Engineer: A phenylalanine sits in a loop of our target, (3R)-hydroxymyristoyl-[acyl-carrier-protein] dehydratase, with side chains from a 69-residue minibinder gathered around it.

The target: MMQPEVLQQQRDDATHASLQLRLPAGLLWFRGHFPGHPILPGVTQINWAMQYAHQLLGIEAAFKGVEVVKFQQPLLPEQQVRLLLEWQPERGKLLFSYRVGGATASSGKIALCR

The starting binder: MLTEKEKEVIYLYFGLSDPELVRRIVNSKDPRVRRGMRESFELFDGLPVFPNGTEEEREAYRRLKRRFE

Predicted complex (target, then binder):
């Protein structure tokens, strides 16, 4: 199992989308990372943000790099997490935020090629 | 001892910045931890998005991966 369970998804407008996700404990991303302390890897969070931005906002621009990323709270098995996406086409930036219970667990700014 | 580039790779790929936890994982002799790290790098190798693309960053990634092979 490589993907989260999508409970809800919506495109709020041409540049904003959100998803409600559940992180099944059976995700391969939790296996071995780490025994007794399973957490969702940072690179997985970045990859999912790109994947859902493509799916919901139609972004075709290629990944260039990560400018800012903050992993403030680990994302844990069976959590419900809200992923917020904002596309800034004039700057070539994709902003993402993973929120748990209204608190930001992770956030970042991804640079895309124009 | 990890280089600064290796610490950056651990942060971006694993989302870990706590120095004590990072040290415990990287230096662990527990076979479950070591296998888990190796399997994590195998999963990361399959990802379409590689967050750092400089040669220094790729070399640091390869060095970390080799620690668990």
């Amino acid at each position: 199992m490589m993907q989260p369970e999508v409970l809800q998804q919506q495109r709020d407008d041409a540049t904003h989308a959100s998803l409600q996700l559940r992180l099944p404990a059976g995700l391969l991303w939790f296996r071995g990372h780490f025994p007794g302390h399973p957490i969702l890897p940072g690179v997985t969070q970045i990859n999912w943000a790109m994947q859902y931005a493509h799916q919901l906002l139609g972004i075709e621009a290629a990944f260039k790099g990560v400018e800012v990323v903050k992993f403030q709270q680990p994302l844990l098995p069976e959590q419900q997490v809200r992923l917020l996406l904002e596309w800034q086409p004039e700057r070539g930036k994709l902003l993402f935020s993973y929120r748990v219970g209204g608190a930001t667990a992770s956030s970042g700014k991804i640079a895309l090629c124009r | 001892m990890l280089t600064e580039k290796e610490k950056e790779v651990i942060y971006l790929y694993f989302g870990l910045s706590d120095p004590e936890l990072v040290r415990r994982i990287v230096n662990s002799k527990d076979p479950r931890v070591r296998r888990g790290m190796r399997e994590s790098f195998e999963l990361f190798d399959g990802l379409p998005v590689f967050p750092n693309g400089t040669e220094e960053e790729r070399e640091a990634y390869r060095r970390l991966k080799r620690r668990f092979e």

Analyst: That is target F34. Every structure and binding effect here is computed, not measured. Each mutant is made from the best binder so far, the incumbent, and compared with it. Mutations are always in the binder.

Engineer: I25, in helix 2, rests against target F34. What does I25V do to the strength of the complex?

Analyst: It is predicted to weaken it. Valine still reaches F34 but, one carbon smaller, may fill the space less well.

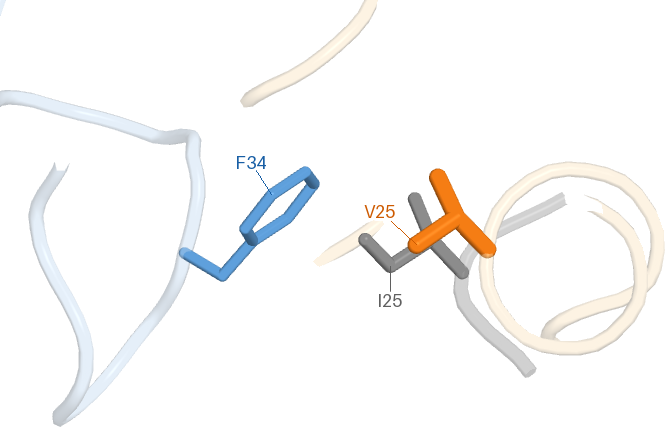
I25V beside target F34, with the old side chain gray, the new one orange and target residues blue. These views use one predicted model apiece and draw its polar contacts as dashes; some don't hold up in repeat predictions, and the text doesn't count them.

Engineer: Loop residue L47 touches target W29, V43 and N47. Predict the consequence of L47I for target engagement.

Analyst: Probably weaker engagement. Isoleucine keeps those partners, but binder V49 loses its backbone hydrogen bond to target N47. Branching nearer the backbone may shift the loop.

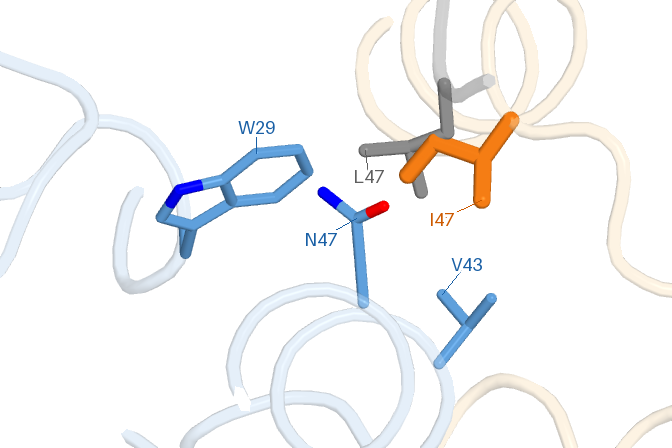
L47I with target W29, V43 and N47.

Engineer: E39, in helix 3, forms a salt bridge with target R31. Is E39D plus L47I tolerated without loss of affinity?

Analyst: No, predicted affinity falls. The shorter aspartate loses the bridge, and I47 leaves target W29. Since L47I is unfavorable alone, the share of E39D is unclear.

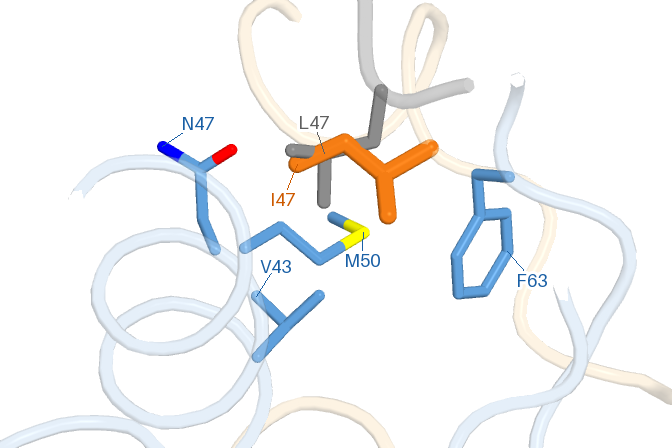
L47I with target V43, N47, M50 and F63, the old binder overlaid on the new pose.

Engineer: M37, in helix 3, lies against target F34. Does M37Y leave binding intact?

Analyst: No, it severely impairs modelled binding. Tyrosine meets target H33 instead, suggesting that a rigid ring cannot follow flexible methionine into the space beside F34.

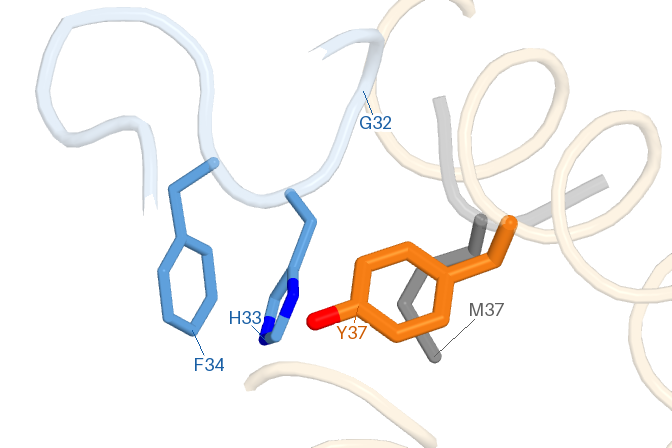
M37Y with target G32, H33 and F34.

Engineer: E20, in helix 2, has no lasting contact with the target. Explain what E20K does to binding.

Analyst: It enhances predicted binding, and this mutant becomes the incumbent. Lysine finds no steady partner either, so contacts do not explain the gain, though the charge reversal might act at a distance.

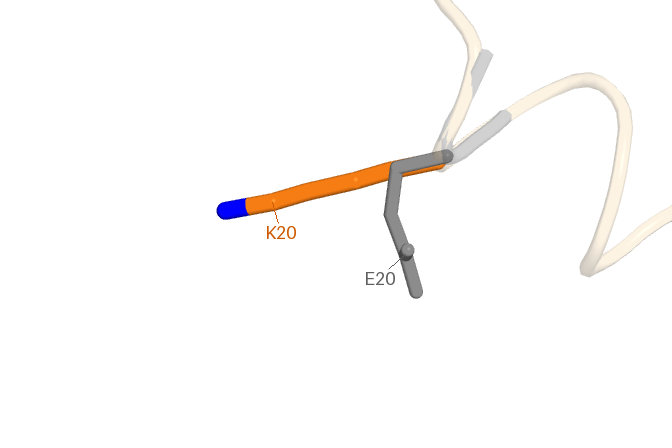
E20K, with no target residue near enough to draw.

Engineer: L12, in helix 1, touches target V69 and shares a backbone hydrogen bond with target V43. G36, in helix 3, grazes target G32. Does L12F with G36Y improve on the incumbent?

Analyst: No, computed binding declines sharply. F12 keeps the bond and meets target I46 and V66, while Y36 meets target G32 and F34. Either ring could be crowding the interface.

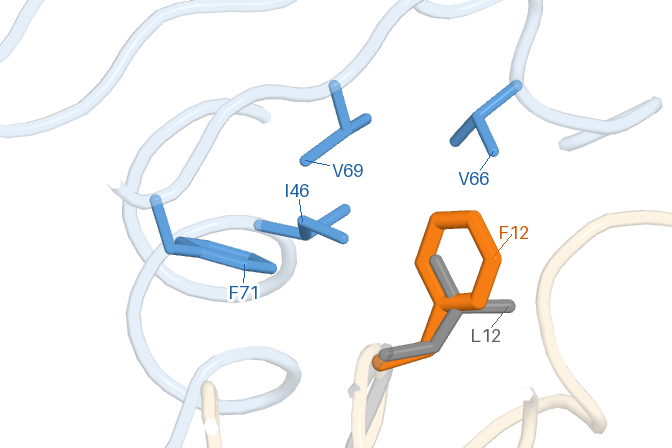
L12F with target I46, V66, V69 and F71.

Engineer: In helix 3, S40 brushes target H33, and L43 contacts target M2, L28 and W29. What do S40E and L43V do to the strength of the complex?

Analyst: They are predicted to weaken it greatly. The pose is too uncertain to read contacts from. A partly buried charge or lost hydrophobic reach could be responsible.

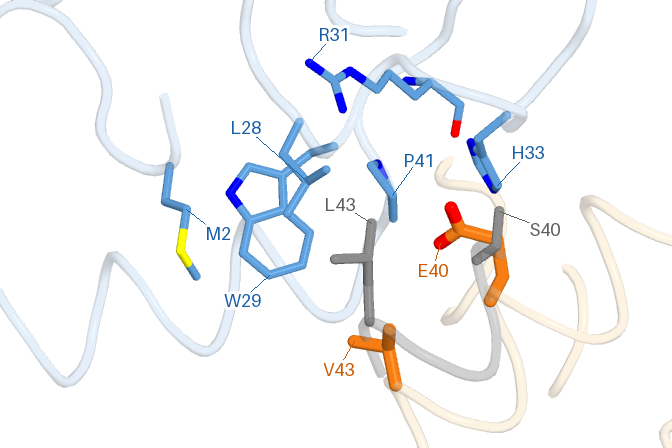
S40E and L43V with target M2, L28, W29, R31, H33 and P41.

Engineer: F44, in helix 3, nestles among target W29, P41 and V43. Predict the consequence of F44Y.

Analyst: Probably much weaker engagement. Tyrosine keeps those neighbors, but binder L47, V49 and P51 lose contacts. The added hydroxyl may suit this nonpolar patch poorly and displace the following segment.

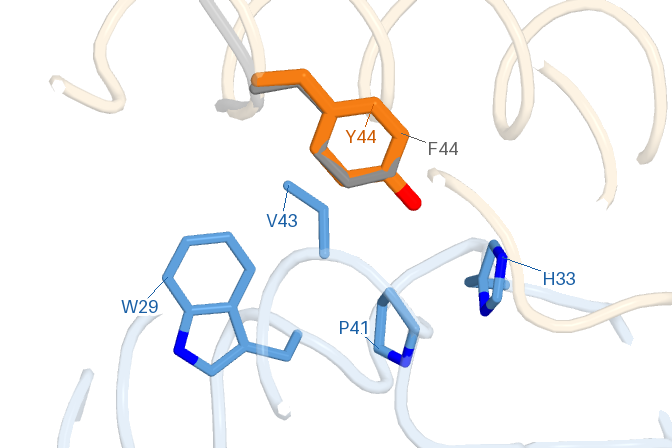
F44Y with target W29, H33, P41 and V43.

Engineer: F14, in helix 1, leans on target F34. Is F14Y tolerated?

Analyst: No, predicted affinity is reduced. Tyrosine adds contact with target H33, while binder F44 loses target W29. Making room for the hydroxyl may disturb nearby packing.

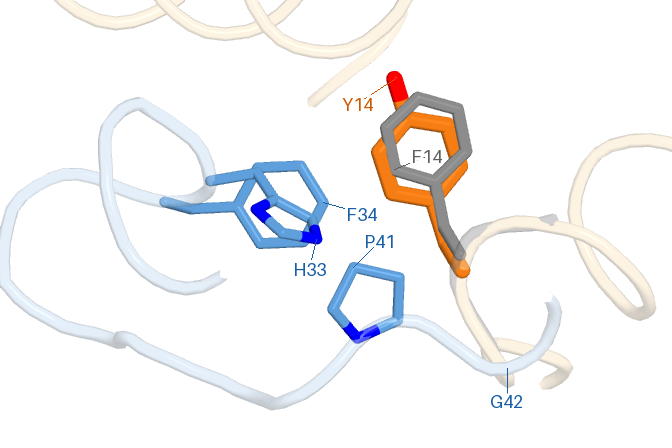
F14Y with target H33, F34, P41 and G42.

Engineer: V33, in helix 3, touches target P35, and L47 covers target W29, V43 and N47. Does V33F with L47S leave binding intact?

Analyst: No, modelled binding suffers badly. F33 retains P35, while S47 hydrogen-bonds to N47 but gives up W29 and V43. Lost hydrophobic cover is a plausible cause, although neither mutation is isolated.

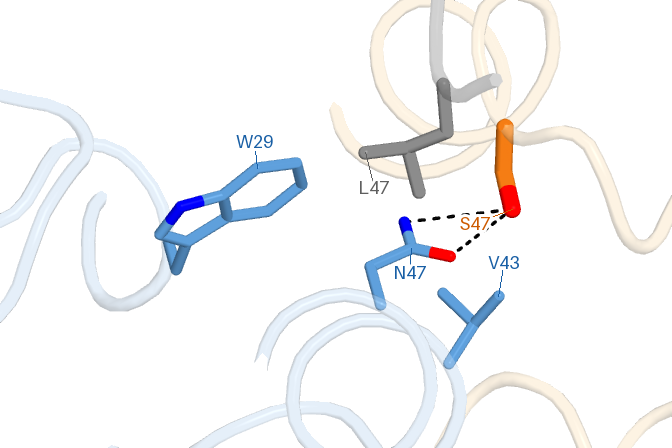
L47S with target W29, V43 and N47.

Engineer: P48, at the start of helix 4, only skims target N47. Explain what P48L does to binding.

Analyst: It greatly impairs predicted binding. Leucine skims N47 too, so contacts offer no explanation. Proline's rigidity may help set up the helix.

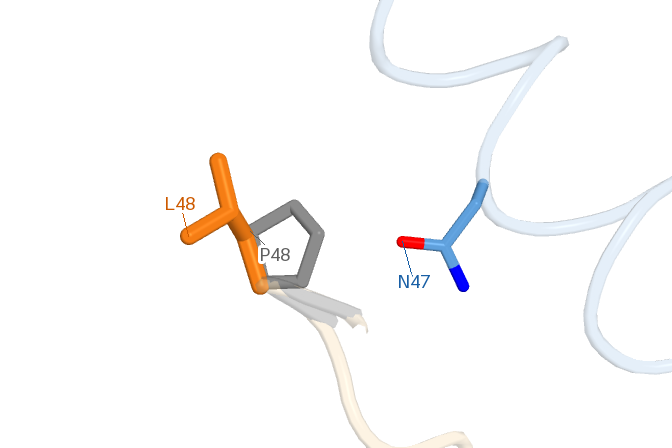
P48L with target N47.

Engineer: Y11, in helix 1, lies on target V69 and F71 and hydrogen-bonds to the F71 backbone. R24, in helix 2, has no steady target partner. Does Y11F with R24G bind better than the incumbent?

Analyst: No, expected binding is far poorer. F11 keeps the packing without the hydrogen bond, and G24 remains unengaged. The missing bond may matter, but glycine could also destabilize its helix.

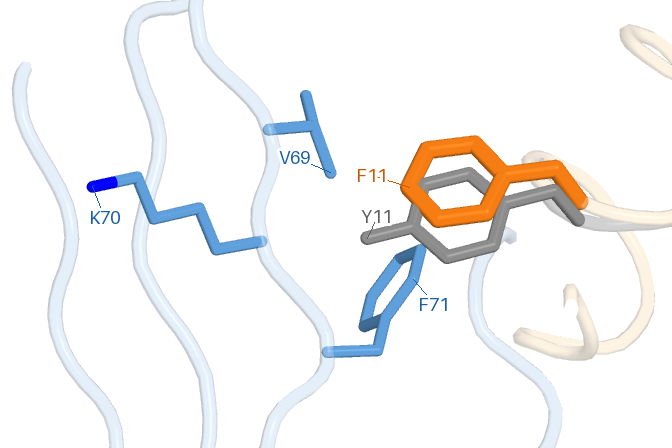
Y11F with target V69, K70 and F71.

Engineer: I25 touches target F34. P51, in helix 4, contacts target V43 and I46 and shares a backbone hydrogen bond with target V66. What do I25F and P51L do to the strength of the complex?

Analyst: They strengthen it in the prediction, and both join E20K in the incumbent. F25 spans target F34 and H37. L51 only grazes target F63 and K64, while binder F50 takes over V43 and I46. The gain could come from the wider aromatic cover, the repacking of helix 4, or both.

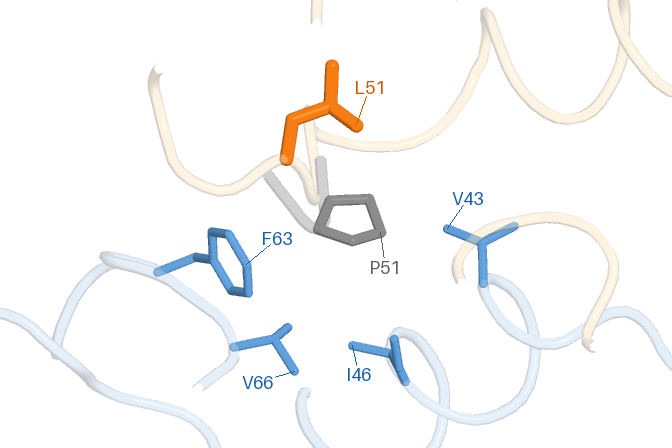
P51L with target V43, I46, F63 and V66.

Engineer: Loop residue T54 makes no consistent target contact. Predict the consequence of T54P.

Analyst: Probably no change in engagement, so the incumbent stays. Proline merely brushes target K64 and G65, apparently too lightly to matter.

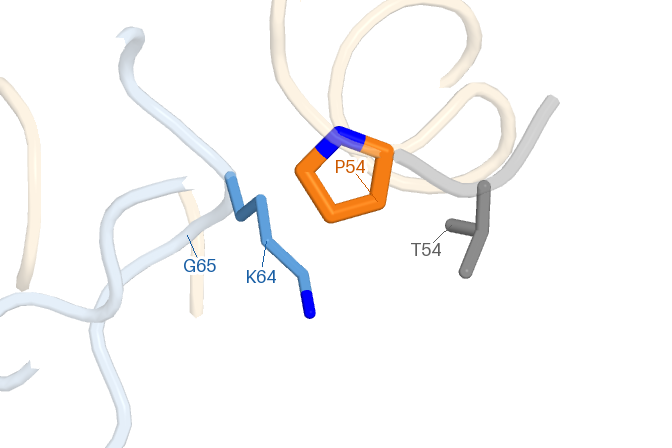
T54P with target K64 and G65.

Engineer: G15, in the loop after helix 1, makes glancing contact with target G42 and F71. Is G15F tolerated without loss of affinity?

Analyst: No, predicted affinity drops steeply. The new ring presses against target I39, G42, F71, Q73 and P74. Those extra contacts may reflect crowding, or the loop may need a backbone shape that glycine adopts more easily.

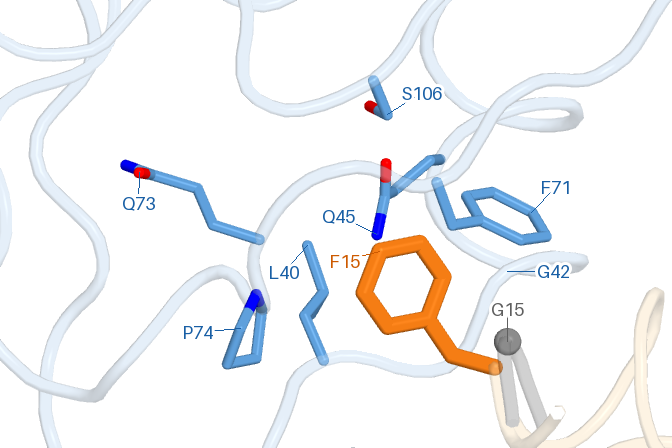
G15F with target L40, G42, Q45, F71, Q73, P74 and S106.

Engineer: E39 pairs with the opposite charge of target R31. Does E39Q leave binding intact?

Analyst: Yes, modelled binding is essentially untouched, though the mutation is not carried forward. Glutamine only lightly contacts target R31 and G32, suggesting that the salt bridge contributes little.

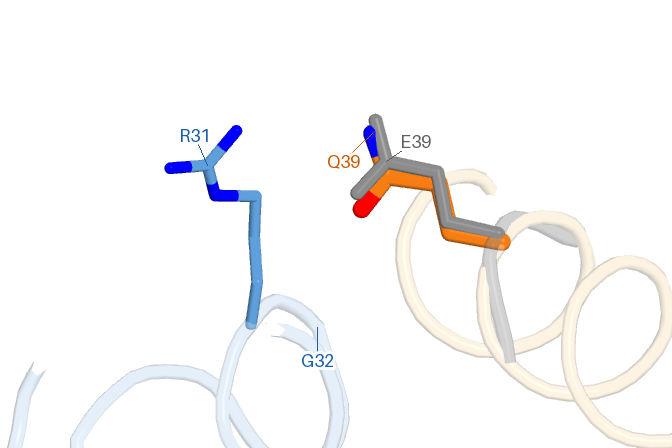
E39Q with target R31 and G32.

Engineer: G53, in the loop after helix 4, has no regular partner on the target. Explain what G53A does to binding.

Analyst: It enhances computed binding, and this mutant becomes the incumbent. Alanine has no steady contact either, but its neighbors rearrange. Binder P48 gains target M50 and F63, and binder V49 gains target V43, while binder F50 leaves target V43 and I46, and binder L47 leaves target N47. A stiffer loop may seat helix 4 more favorably.

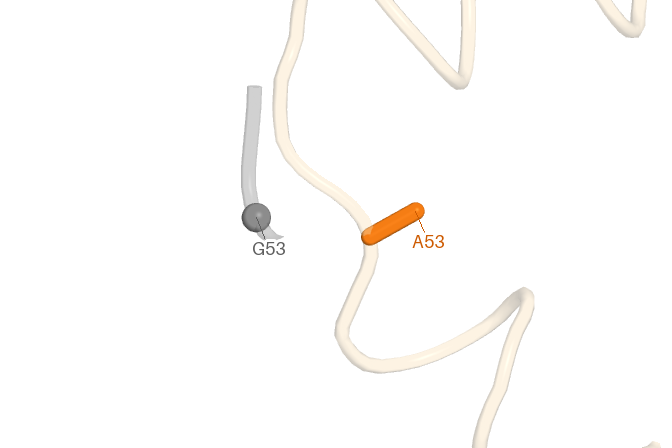
G53A, with no target residue close enough to show.

Engineer: L21, in helix 2, just reaches target H37. Compared with the incumbent, does L21P improve binding?

Analyst: No, predicted binding declines greatly. Proline makes no lasting target contact. Elsewhere, binder L12 leaves target V66, binder F44 leaves target W29, and binder F14 loses its backbone hydrogen bond to target H33. Proline cannot donate a helical hydrogen bond, so it may distort helix 2 and unsettle the surrounding fold.

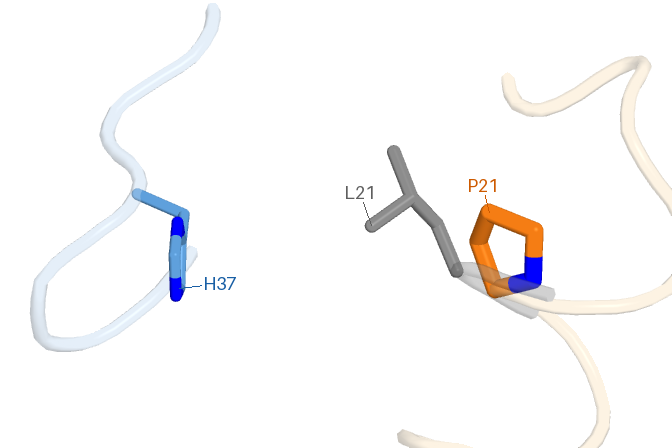
L21P with target H37.

Engineer: L43, in helix 3, now sits against target L28 and W29. What does L43F do to the strength of the complex?

Analyst: It is expected to weaken it severely. The ring keeps W29 but loses L28, binder F44 also comes off target W29, and binder F14 loses its hydrogen bond to target H33. Phenylalanine may be too bulky to share this surface with F44.

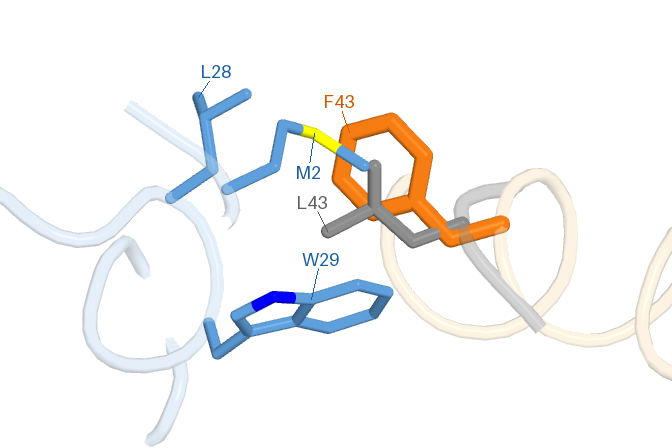
L43F with target M2, L28 and W29.

Engineer: Which design is best overall?

Analyst: The incumbent carrying E20K, I25F, P51L and G53A. It is predicted to bind far better than the starting binder, and its interface is modelled with confidence.

Its sequence: MLTEKEKEVIYLYFGLSDPKLVRRFVNSKDPRVRRGMRESFELFDGLPVFLNATEEEREAYRRLKRRFE

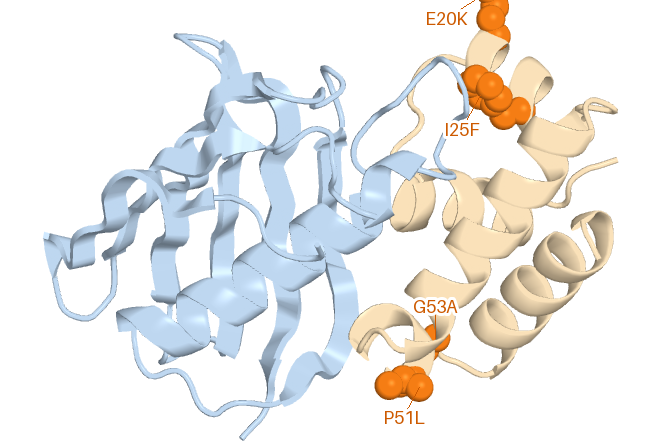
The whole final complex, with the target pale blue, the binder pale orange and the side chains that differ from the start as orange spheres.

Engineer: What does this target want from a binder?

Analyst: The predictions favor closely fitted hydrophobic side chains around a set of backbone hydrogen bonds. Binder L12, Y13 and F14 supply those bonds to target G42 and V43. Beside them, binder Y11 lies on target V69 and F71, and its hydroxyl seems worth keeping, although its removal is never isolated.

Target F34 is enclosed by binder F14, L16, F25 and M37. Phenylalanine is favored over tyrosine at 14, and flexible methionine over tyrosine at 37. At 25, shrinking to valine is unfavorable, while phenylalanine is part of a favorable pair with P51L.

The patch around target W29 and V43 favors leucine at binder 43 and 47 and phenylalanine at 44, where even close relatives lower predicted binding. Binder P48 and V49 extend the cover to target F63. The salt bridge from binder E39 appears dispensable, whereas lysine at 20 and alanine at 53 help without any steady contact of their own.

The predictions argue against a ring at binder 15, 37 or 43, a hydroxyl on the ring at 14 or 44, proline at 21, and trading the proline at 48 for leucine. They favor side chains that fit their own space and leave their neighbors well seated, since extra contacts alone do not ensure a gain.